Researcher: The target is acyl-CoA-binding protein: MSDLKTQFDEAVNYIQTAEGDFKPSNELKLEFYALYKQATEGDVSGKKPGMLDVVGRAKYNAWEEKKGMSSEDAMQKYIDKLESLKQG

The starting binder is a nanobody: QVQLQESGGGLVQPGGSLRLSCAASGLTFSDYYASWYRQAPGKERELVATTDPGGSSTQYADSVKGRFTISRDNAKNTVSLQMNSLKPEDTAVYYCNLNDYRNPSDSGYWGQGTQVTVSS

Predicted starting complex, target first:
Amino acid sequence: MSDLKTQFDEAVNYIQTAEGDFKPSNELKLEFYALYKQATEGDVSGKKPGMLDVVGRAKYNAWEEKKGMSSEDAMQKYIDKLESLKQG
Amino acid sequence: QVQLQESGGGLVQPGGSLRLSCAASGLTFSDYYASWYRQAPGKERELVATTDPGGSSTQYADSVKGRFTISRDNAKNTVSLQMNSLKPEDTAVYYCNLNDYRNPSDSGYWGQGTQVTVSS
Repeated sequence: MSDLKTQFDEAVNYIQTAEGDFKPSNELKLEFYALYKQATEGDVSGKKPGMLDVVGRAKYNAWEEKKGMSSEDAMQKYIDKLESLKQG
Repeated sequence: QVQLQESGGGLVQPGGSLRLSCAASGLTFSDYYASWYRQAPGKERELVATTDPGGSSTQYADSVKGRFTISRDNAKNTVSLQMNSLKPEDTAVYYCNLNDYRNPSDSGYWGQGTQVTVSS
């Protein structure tokens, strides 16, 4: 069985290097971001960005929605989401 | 390697104009929201202007509306800030920022900054 952390790191590298034909929607990008932050940093923290910072606020809100999810569950959901997109 | 390089800062008298430019490399520039921030000594960095990836939607801090214009050229990977009717309170280091929804940094990529000084 592959190490969960190794699989997660590989999935993150794939998403963050944004290769060629992979063009997720903004909502999907936010889902990957939120799962990444929950997996690596835990529950949402820091000051909520101001209203003009559209991307920053969306990131904060998406991360906040994952509050309470374990690191391992977030890693698994990240991996599963990527695999679902490769098959679709 | 992501690199952002600001230029165009300098010393200008009140009422004058400057045009800042930010050149980006190492990324797909057209995927990113582009923004200008500024930070005066002893103050927190504040967002001044922002534009969406297509350049069709722009927003400004109230303190600069009507005087500053953000624009981008996706063919040249640049974002610019035209600053007119400059005031002493516009004195700050101005930073270029690019952010995308999937970027793991909460605030995205930053340039090193360019100084704008408005003084008689």

How does it sit, numbering each chain sequentially?

Modeller: CDR3 makes most of the contacts. Its Tyr101 lies against target Asn26, Lys29, Leu30, Val55 and Ala58, and its Pro104 against target Gln16 and Tyr36. Binder Asp100 and Asp106 form salt bridges with target Lys29 and Lys37 respectively, while the loop's backbone hydrogen-bonds to target Lys59. Binder Tyr33, Leu47 and Gln59 cover the target from Leu52 to Val55. These structures, and every verdict on whether binding rises, falls or holds, are computed rather than measured.

Researcher: If N99K, D100N and S105M were adopted in CDR3, would they be worth keeping?

Modeller: No, predicted binding declines. Binder Asn99 and the backbone at 100 and 105 originally hydrogen-bond to target Lys59, and the mutant has no reliable pose. A lysine beside that lysine may be repelled, but no swap is isolated.

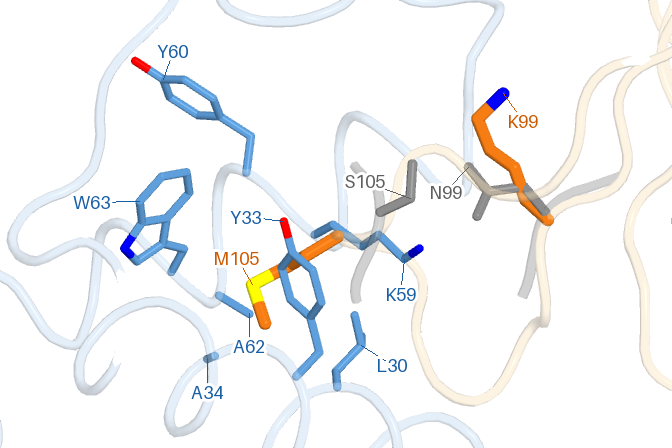
S105M and N99K overlaid on the earlier pose, with old side chains gray, new ones orange, and target residues, including Tyr33, Lys59 and Trp63, blue. Only one of the repeated predictions is pictured each time, with dashes for its possible hydrogen bonds; a bond that most other predictions lack is treated as absent in the text.

Researcher: Any binding penalty from Y33L in CDR1, with N103D and S105T?

Modeller: Yes, a predicted penalty. The swaps replace the binder ring that covers target Val54 and Val55, plus two residues whose backbones hold target Lys59. The mutant's placement is uncertain, so the cause stays open.

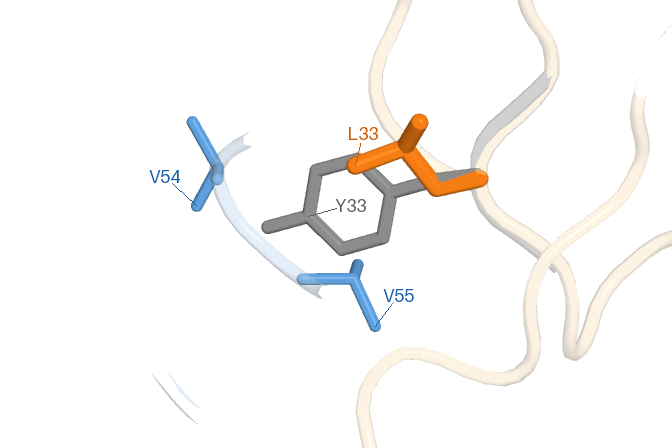
Y33L overlaid on the earlier pose, beside target Val54 and Val55.

Researcher: Does the D31I, D100S, N103S mutant bind more tightly than the incumbent, our best design so far?

Modeller: No, less tightly, by prediction. Binder Asp31 in CDR1 has no stable contact, whereas Asp100 and Asn103 meet the target's lysines. Serines might loosen the loop, but there is no dependable pose to confirm it.

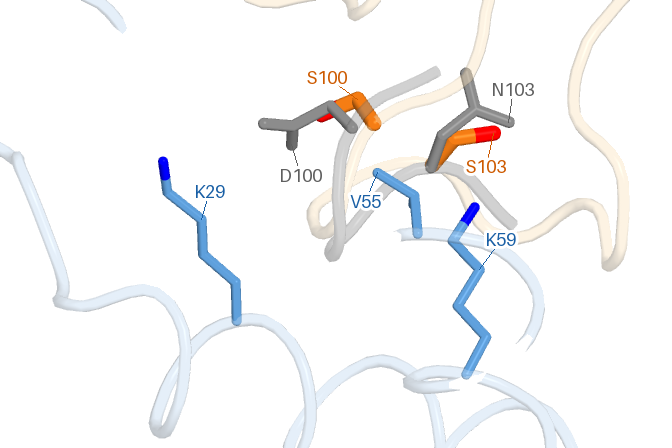
D100S and N103S with target Lys29, Val55 and Lys59.

Researcher: Can you tell me whether D100G alone damages the interface?

Modeller: No, binding is predicted to hold, and the incumbent stays. Glycine loses the salt bridge to target Lys29 but keeps the backbone bond to Lys59, suggesting that the bridge is dispensable. Binder Arg102 also shifts its hydrogen bond from the backbone of target Ile15 to that of Ala18.

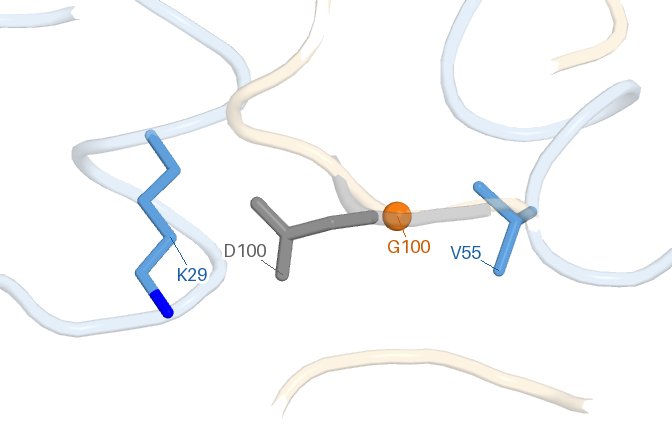
D100G with target Lys29 and Val55.

Researcher: Is the P104V mutant a poorer binder than the incumbent?

Modeller: No, it is a better binder in the model and becomes the incumbent. Valine rests against target Gln16 and Tyr36, as proline does. With the same partners, the gain may come from a closer nonpolar fit or from releasing proline's backbone constraint.

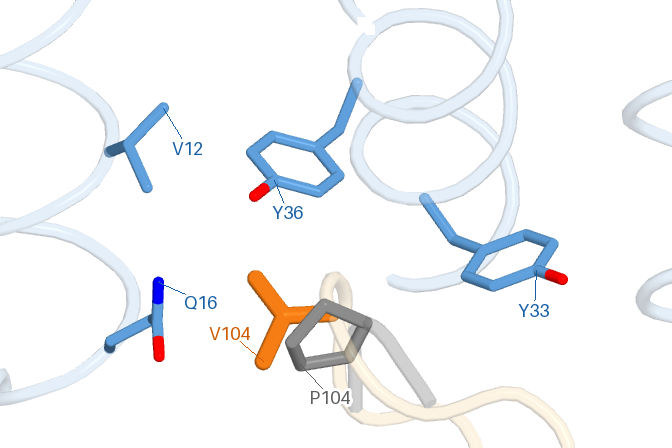
P104V with target Val12, Gln16, Tyr33 and Tyr36.

Researcher: So if I introduce Y101F, does binding go down?

Modeller: No, computed binding holds steady, and tyrosine stays. Phenylalanine touches the same target residues, so the hydroxyl seems unnecessary. Target Glu19 gains a hydrogen bond from binder Thr28 and a salt bridge from binder Arg102, without net benefit.

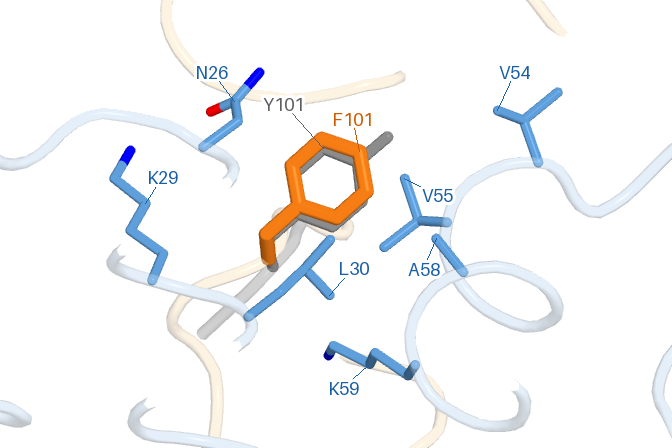
Y101F with target Asn26, Lys29, Leu30, Val55 and Ala58.

Researcher: Would S105A be worth keeping?

Modeller: Not especially; predicted binding barely changes, so serine stays. This position bonds to target Lys59 through its backbone, which alanine supplies equally well.

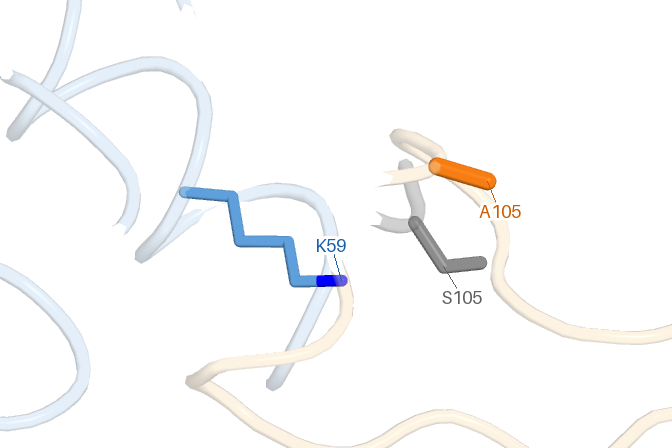
S105A with target Lys59.

Researcher: Any penalty from Y101I, N103D and V104S together?

Modeller: Yes, a large predicted penalty, with no trustworthy pose. In this incumbent, binder Asn103 lies against target Phe32 and Tyr33 and hydrogen-bonds to Tyr78. Adding charge there while shrinking the packing side chains at 101 and 104 could hurt in several ways.

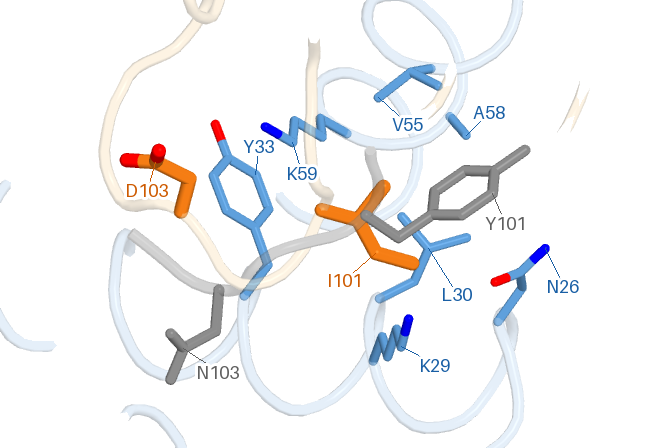
Y101I and N103D with target Lys29, Leu30, Tyr33 and Lys59.

Researcher: Does the D100I mutant bind more tightly than the incumbent?

Modeller: No, far less tightly in the model. The incumbent's Asp100 backbone bonds to target Lys59, while the mutant cannot be placed reliably. Since glycine is tolerated in the starting design, isoleucine's branched bulk is a likelier culprit than the lost charge.

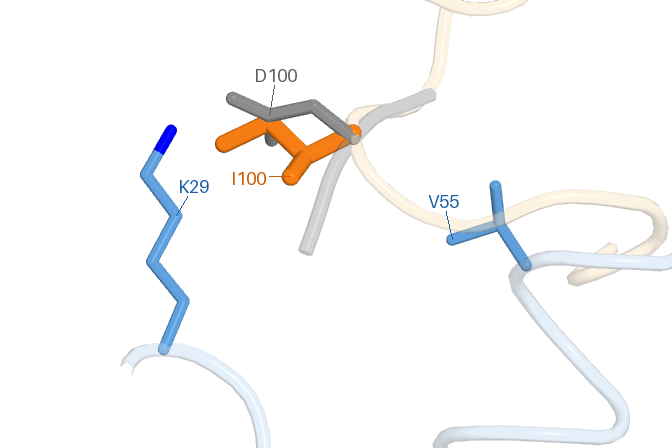
D100I overlaid on the earlier pose, beside target Lys29 and Val55.

Researcher: Can you tell me whether S57V, V104L and D106S damage the interface?

Modeller: No, predicted binding benefits greatly, and all three carry forward. Binder position 57, in CDR2, makes no lasting contact either way. Leu104 offers a longer nonpolar side chain to target Gln16 and Tyr36, and binder Arg102 now leans on Gln16 too. Ser106 keeps the hydrogen bond to target Tyr33 but gives up the salt bridge to Lys37. This mutant alone cannot apportion the credit.

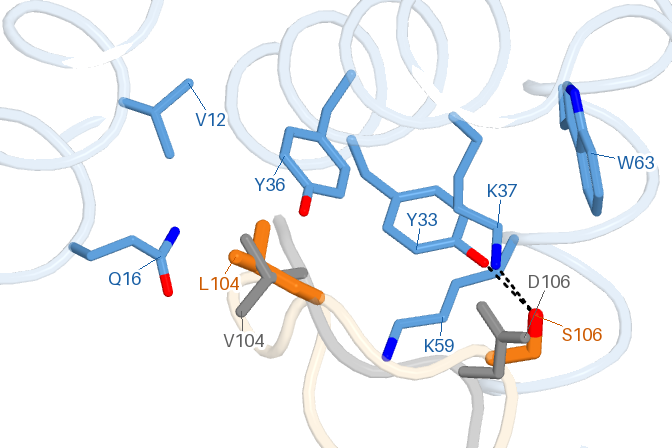
V104L and D106S with target Gln16, Tyr33, Tyr36 and Lys37.

Researcher: Is the R102Y, L104N, S105D mutant a poorer binder?

Modeller: Yes, it is predicted to be much poorer. Tyr102 picks up target Ile15, Pro24 and Lys29, and the backbone bonds at 102 and 105 survive. However, neither 102 nor 104 still nestles against target Gln16, and binder Tyr33 loses target Val54. Making 104 polar plausibly contributes, though the swaps are confounded.

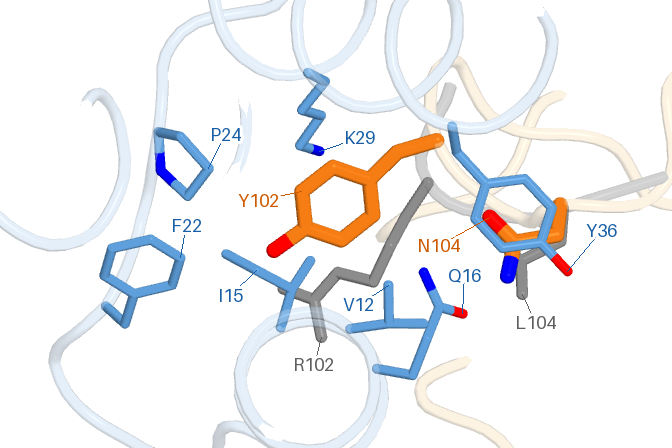
R102Y and L104N with target Ile15, Gln16, Pro24, Lys29 and Tyr36.

Researcher: So if I introduce D100N, Y101L and R102N, does binding go down?

Modeller: No, predicted binding goes up, making this the incumbent. Asn100 retains the backbone bond to target Lys59. Leu101 keeps target Asn26, Lys29 and Leu30 but releases Val55 and Ala58, and binder Tyr33 loses target Val54. Asn102 still bonds through its backbone to target Gln16, but now rests against Lys29. Removing arginine's charge near that lysine may help, though no single swap can claim the gain.

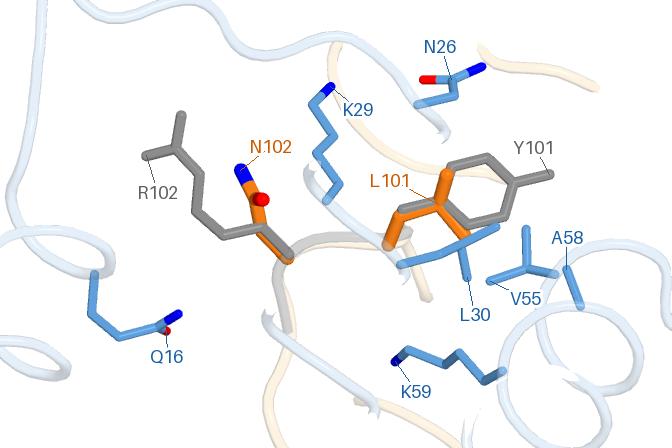
Y101L and R102N with target Gln16, Asn26, Lys29 and Leu30.

Researcher: If L104I were adopted, would it be worth keeping?

Modeller: No, modelled binding declines sharply. Isoleucine still meets target Gln16 and Tyr36, but binder Ser106 loses the hydrogen bonds it makes in the incumbent to target Tyr33 and Lys37. Branching nearer the backbone may displace this stretch of loop, so shape seems to matter even at equal size.

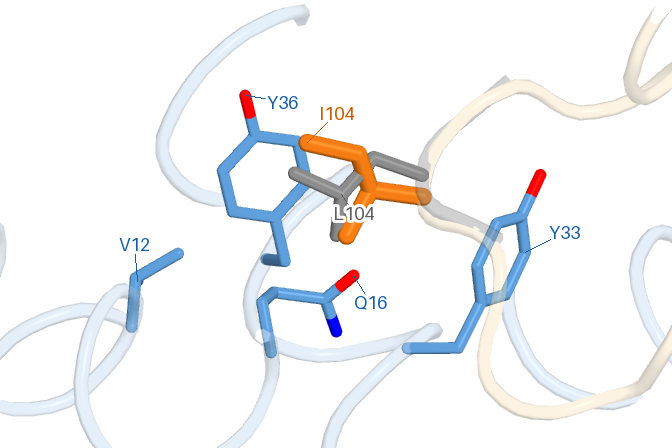
L104I with target Val12, Gln16, Tyr33 and Tyr36.

Researcher: Any binding penalty from N103R?

Modeller: Yes, a heavy one is predicted. The incumbent's Asn103 backbone bonds to target Lys59, and the mutant finds no convincing pose. A long, positive side chain may crowd the site or repel that lysine.

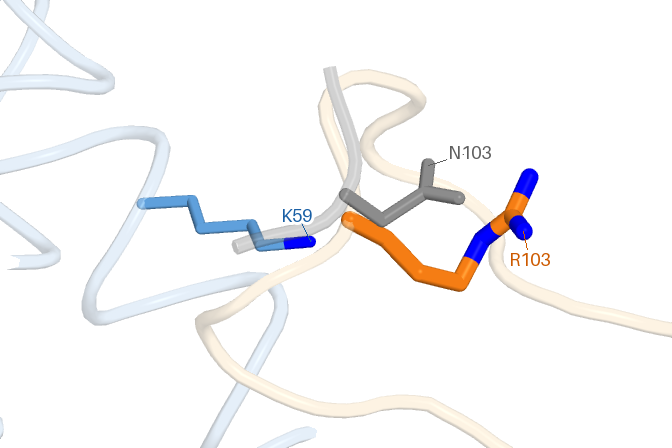
N103R with target Lys59.

Researcher: Does the N102Y mutant bind more tightly than the incumbent?

Modeller: No, it is expected to bind less tightly. Tyrosine keeps the contacts with target Gln16 and Lys29, and binder Leu101, Asn103 and Leu104 even add contacts with target Val55, Lys59 and Val12 respectively. But binder Ser106 again loses its bonds to target Tyr33 and Lys37, which may outweigh those additions.

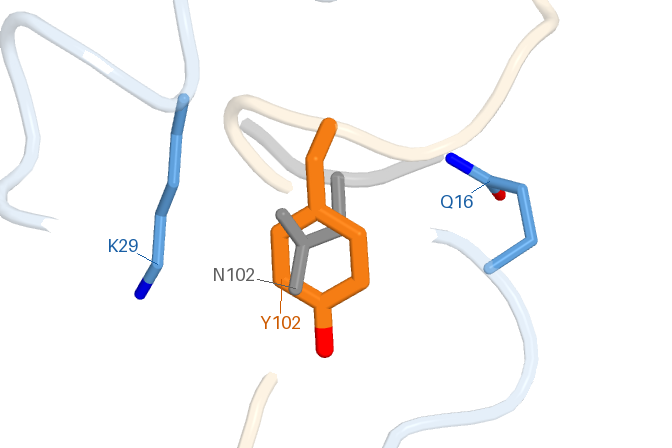
N102Y with target Gln16 and Lys29.

Researcher: Can you tell me whether Q59M, N103K and L104N damage the interface?

Modeller: Yes, predicted binding suffers badly, and the pose is unresolved. Binder Gln59, in CDR2, only grazes target Leu52. Suspicion therefore falls more on placing positive charge near target Lys59 and removing leucine from target Gln16 and Tyr36, though neither is isolated here.

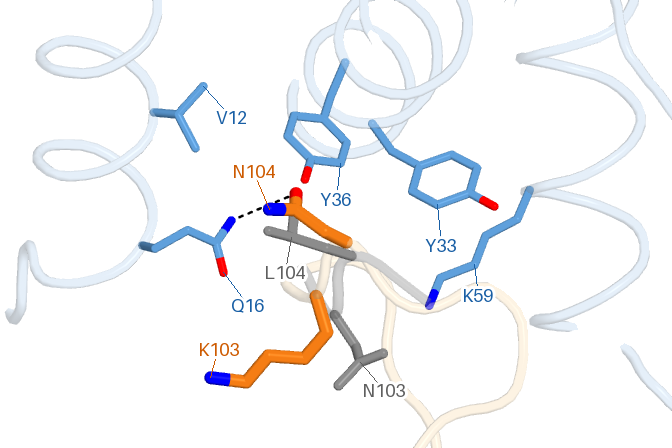
L104N and N103K with target Gln16, Tyr36 and Lys59.

Researcher: Is the N103V mutant a poorer binder than the incumbent?

Modeller: No, it is predicted to bind better and takes over. The backbone bond to target Lys59 is unchanged, so the contacts don't explain the gain. Compact, uncharged valine may steady the loop in a suitable shape.

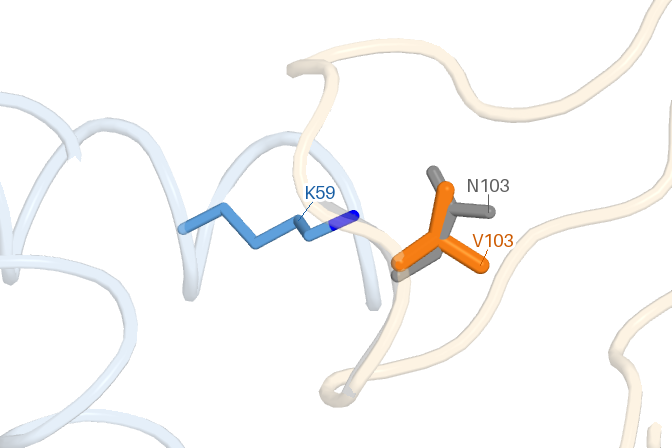
N103V with target Lys59.

Researcher: So if I introduce S106D, does binding go down?

Modeller: Yes, computed binding drops. Serine hydrogen-bonds to target Tyr33 and Lys37; aspartate keeps the first bond and makes a salt bridge of the second. Stripping water from its charge may cost more than the bridge repays. This reversal suggests that D106S contributes to the earlier gain.

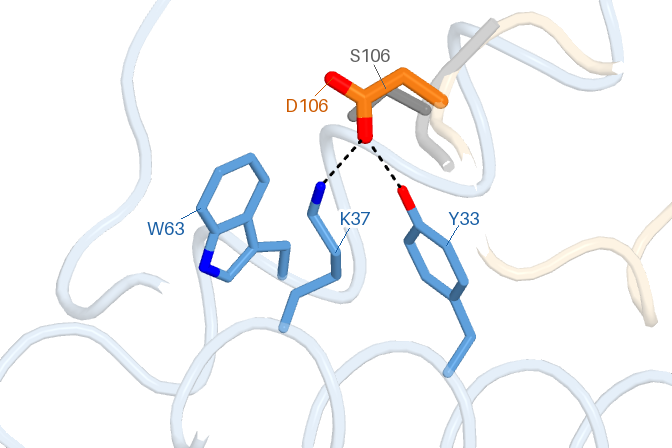
S106D with target Tyr33, Lys37 and Trp63.

Researcher: Would V103G, L104P and S106D be worth adopting together?

Modeller: No, predicted binding falls steeply, leaving no credible pose. Aspartate at 106 is already unfavorable alone. Glycine may also slacken the backbone that holds target Lys59, while proline offers less reach toward target Gln16 and Tyr36.

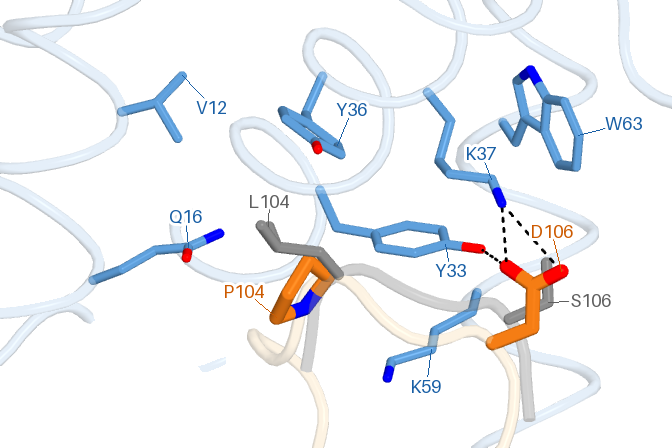
S106D and L104P with target Gln16, Tyr33, Tyr36 and Lys37.

Researcher: Which design comes out best overall?

Modeller: The incumbent established by N103V: QVQLQESGGGLVQPGGSLRLSCAASGLTFSDYYASWYRQAPGKERELVATTDPGGSVTQYADSVKGRFTISRDNAKNTVSLQMNSLKPEDTAVYYCNLNNLNVLSSSGYWGQGTQVTVSS

Relative to the start, it carries S57V, D100N, Y101L, R102N, N103V, P104L and D106S. Its predicted binding is far better, and its interface is modelled with confidence.

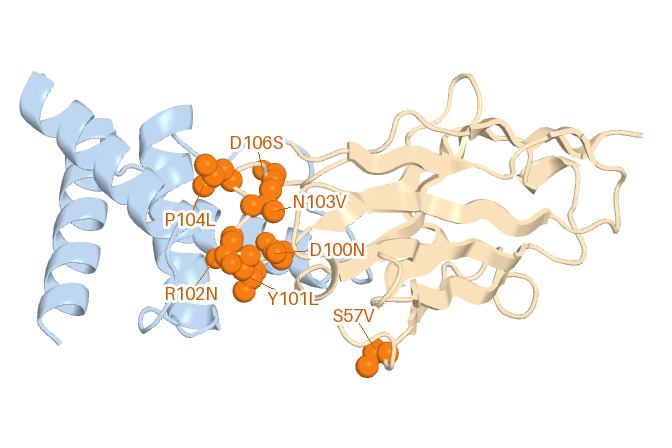
The whole final complex, with the target pale blue, the binder pale orange and side chains that differ from the start as orange spheres.

Researcher: What does this target want from a binder?

Modeller: The predictions favor an uncharged CDR3 stretch that holds target Lys59 through Asn99 and the backbone at 100, 103 and 105. They favor leucine at 104 against target Gln16 and Tyr36, valine at 103, and serine at 106 bonding to target Tyr33 and Lys37. Binder Asn100, Leu101 and Asn102 are favored as a set, with 101 supplying nonpolar packing around target Lys29 and Leu30. A small serine or alanine suits 105.

Outside that loop, binder Tyr33, Leu47 and Gln59 cover target Leu52, Asp53 and Val55 between them. The binder's framework also contributes Tyr37, hydrogen-bonded to target Asp53, and Glu44, paired with target Lys47.

The predictions disfavor isoleucine at 100 or 104, tyrosine at 102, arginine at 103 and aspartate at 106. Other charged residues at 103 and polar ones at 104 also look risky, though they appear only alongside other swaps. Overall, they favor preserving the fit at 104 and the hydrogen bonds at 106 over adding contacts or salt bridges.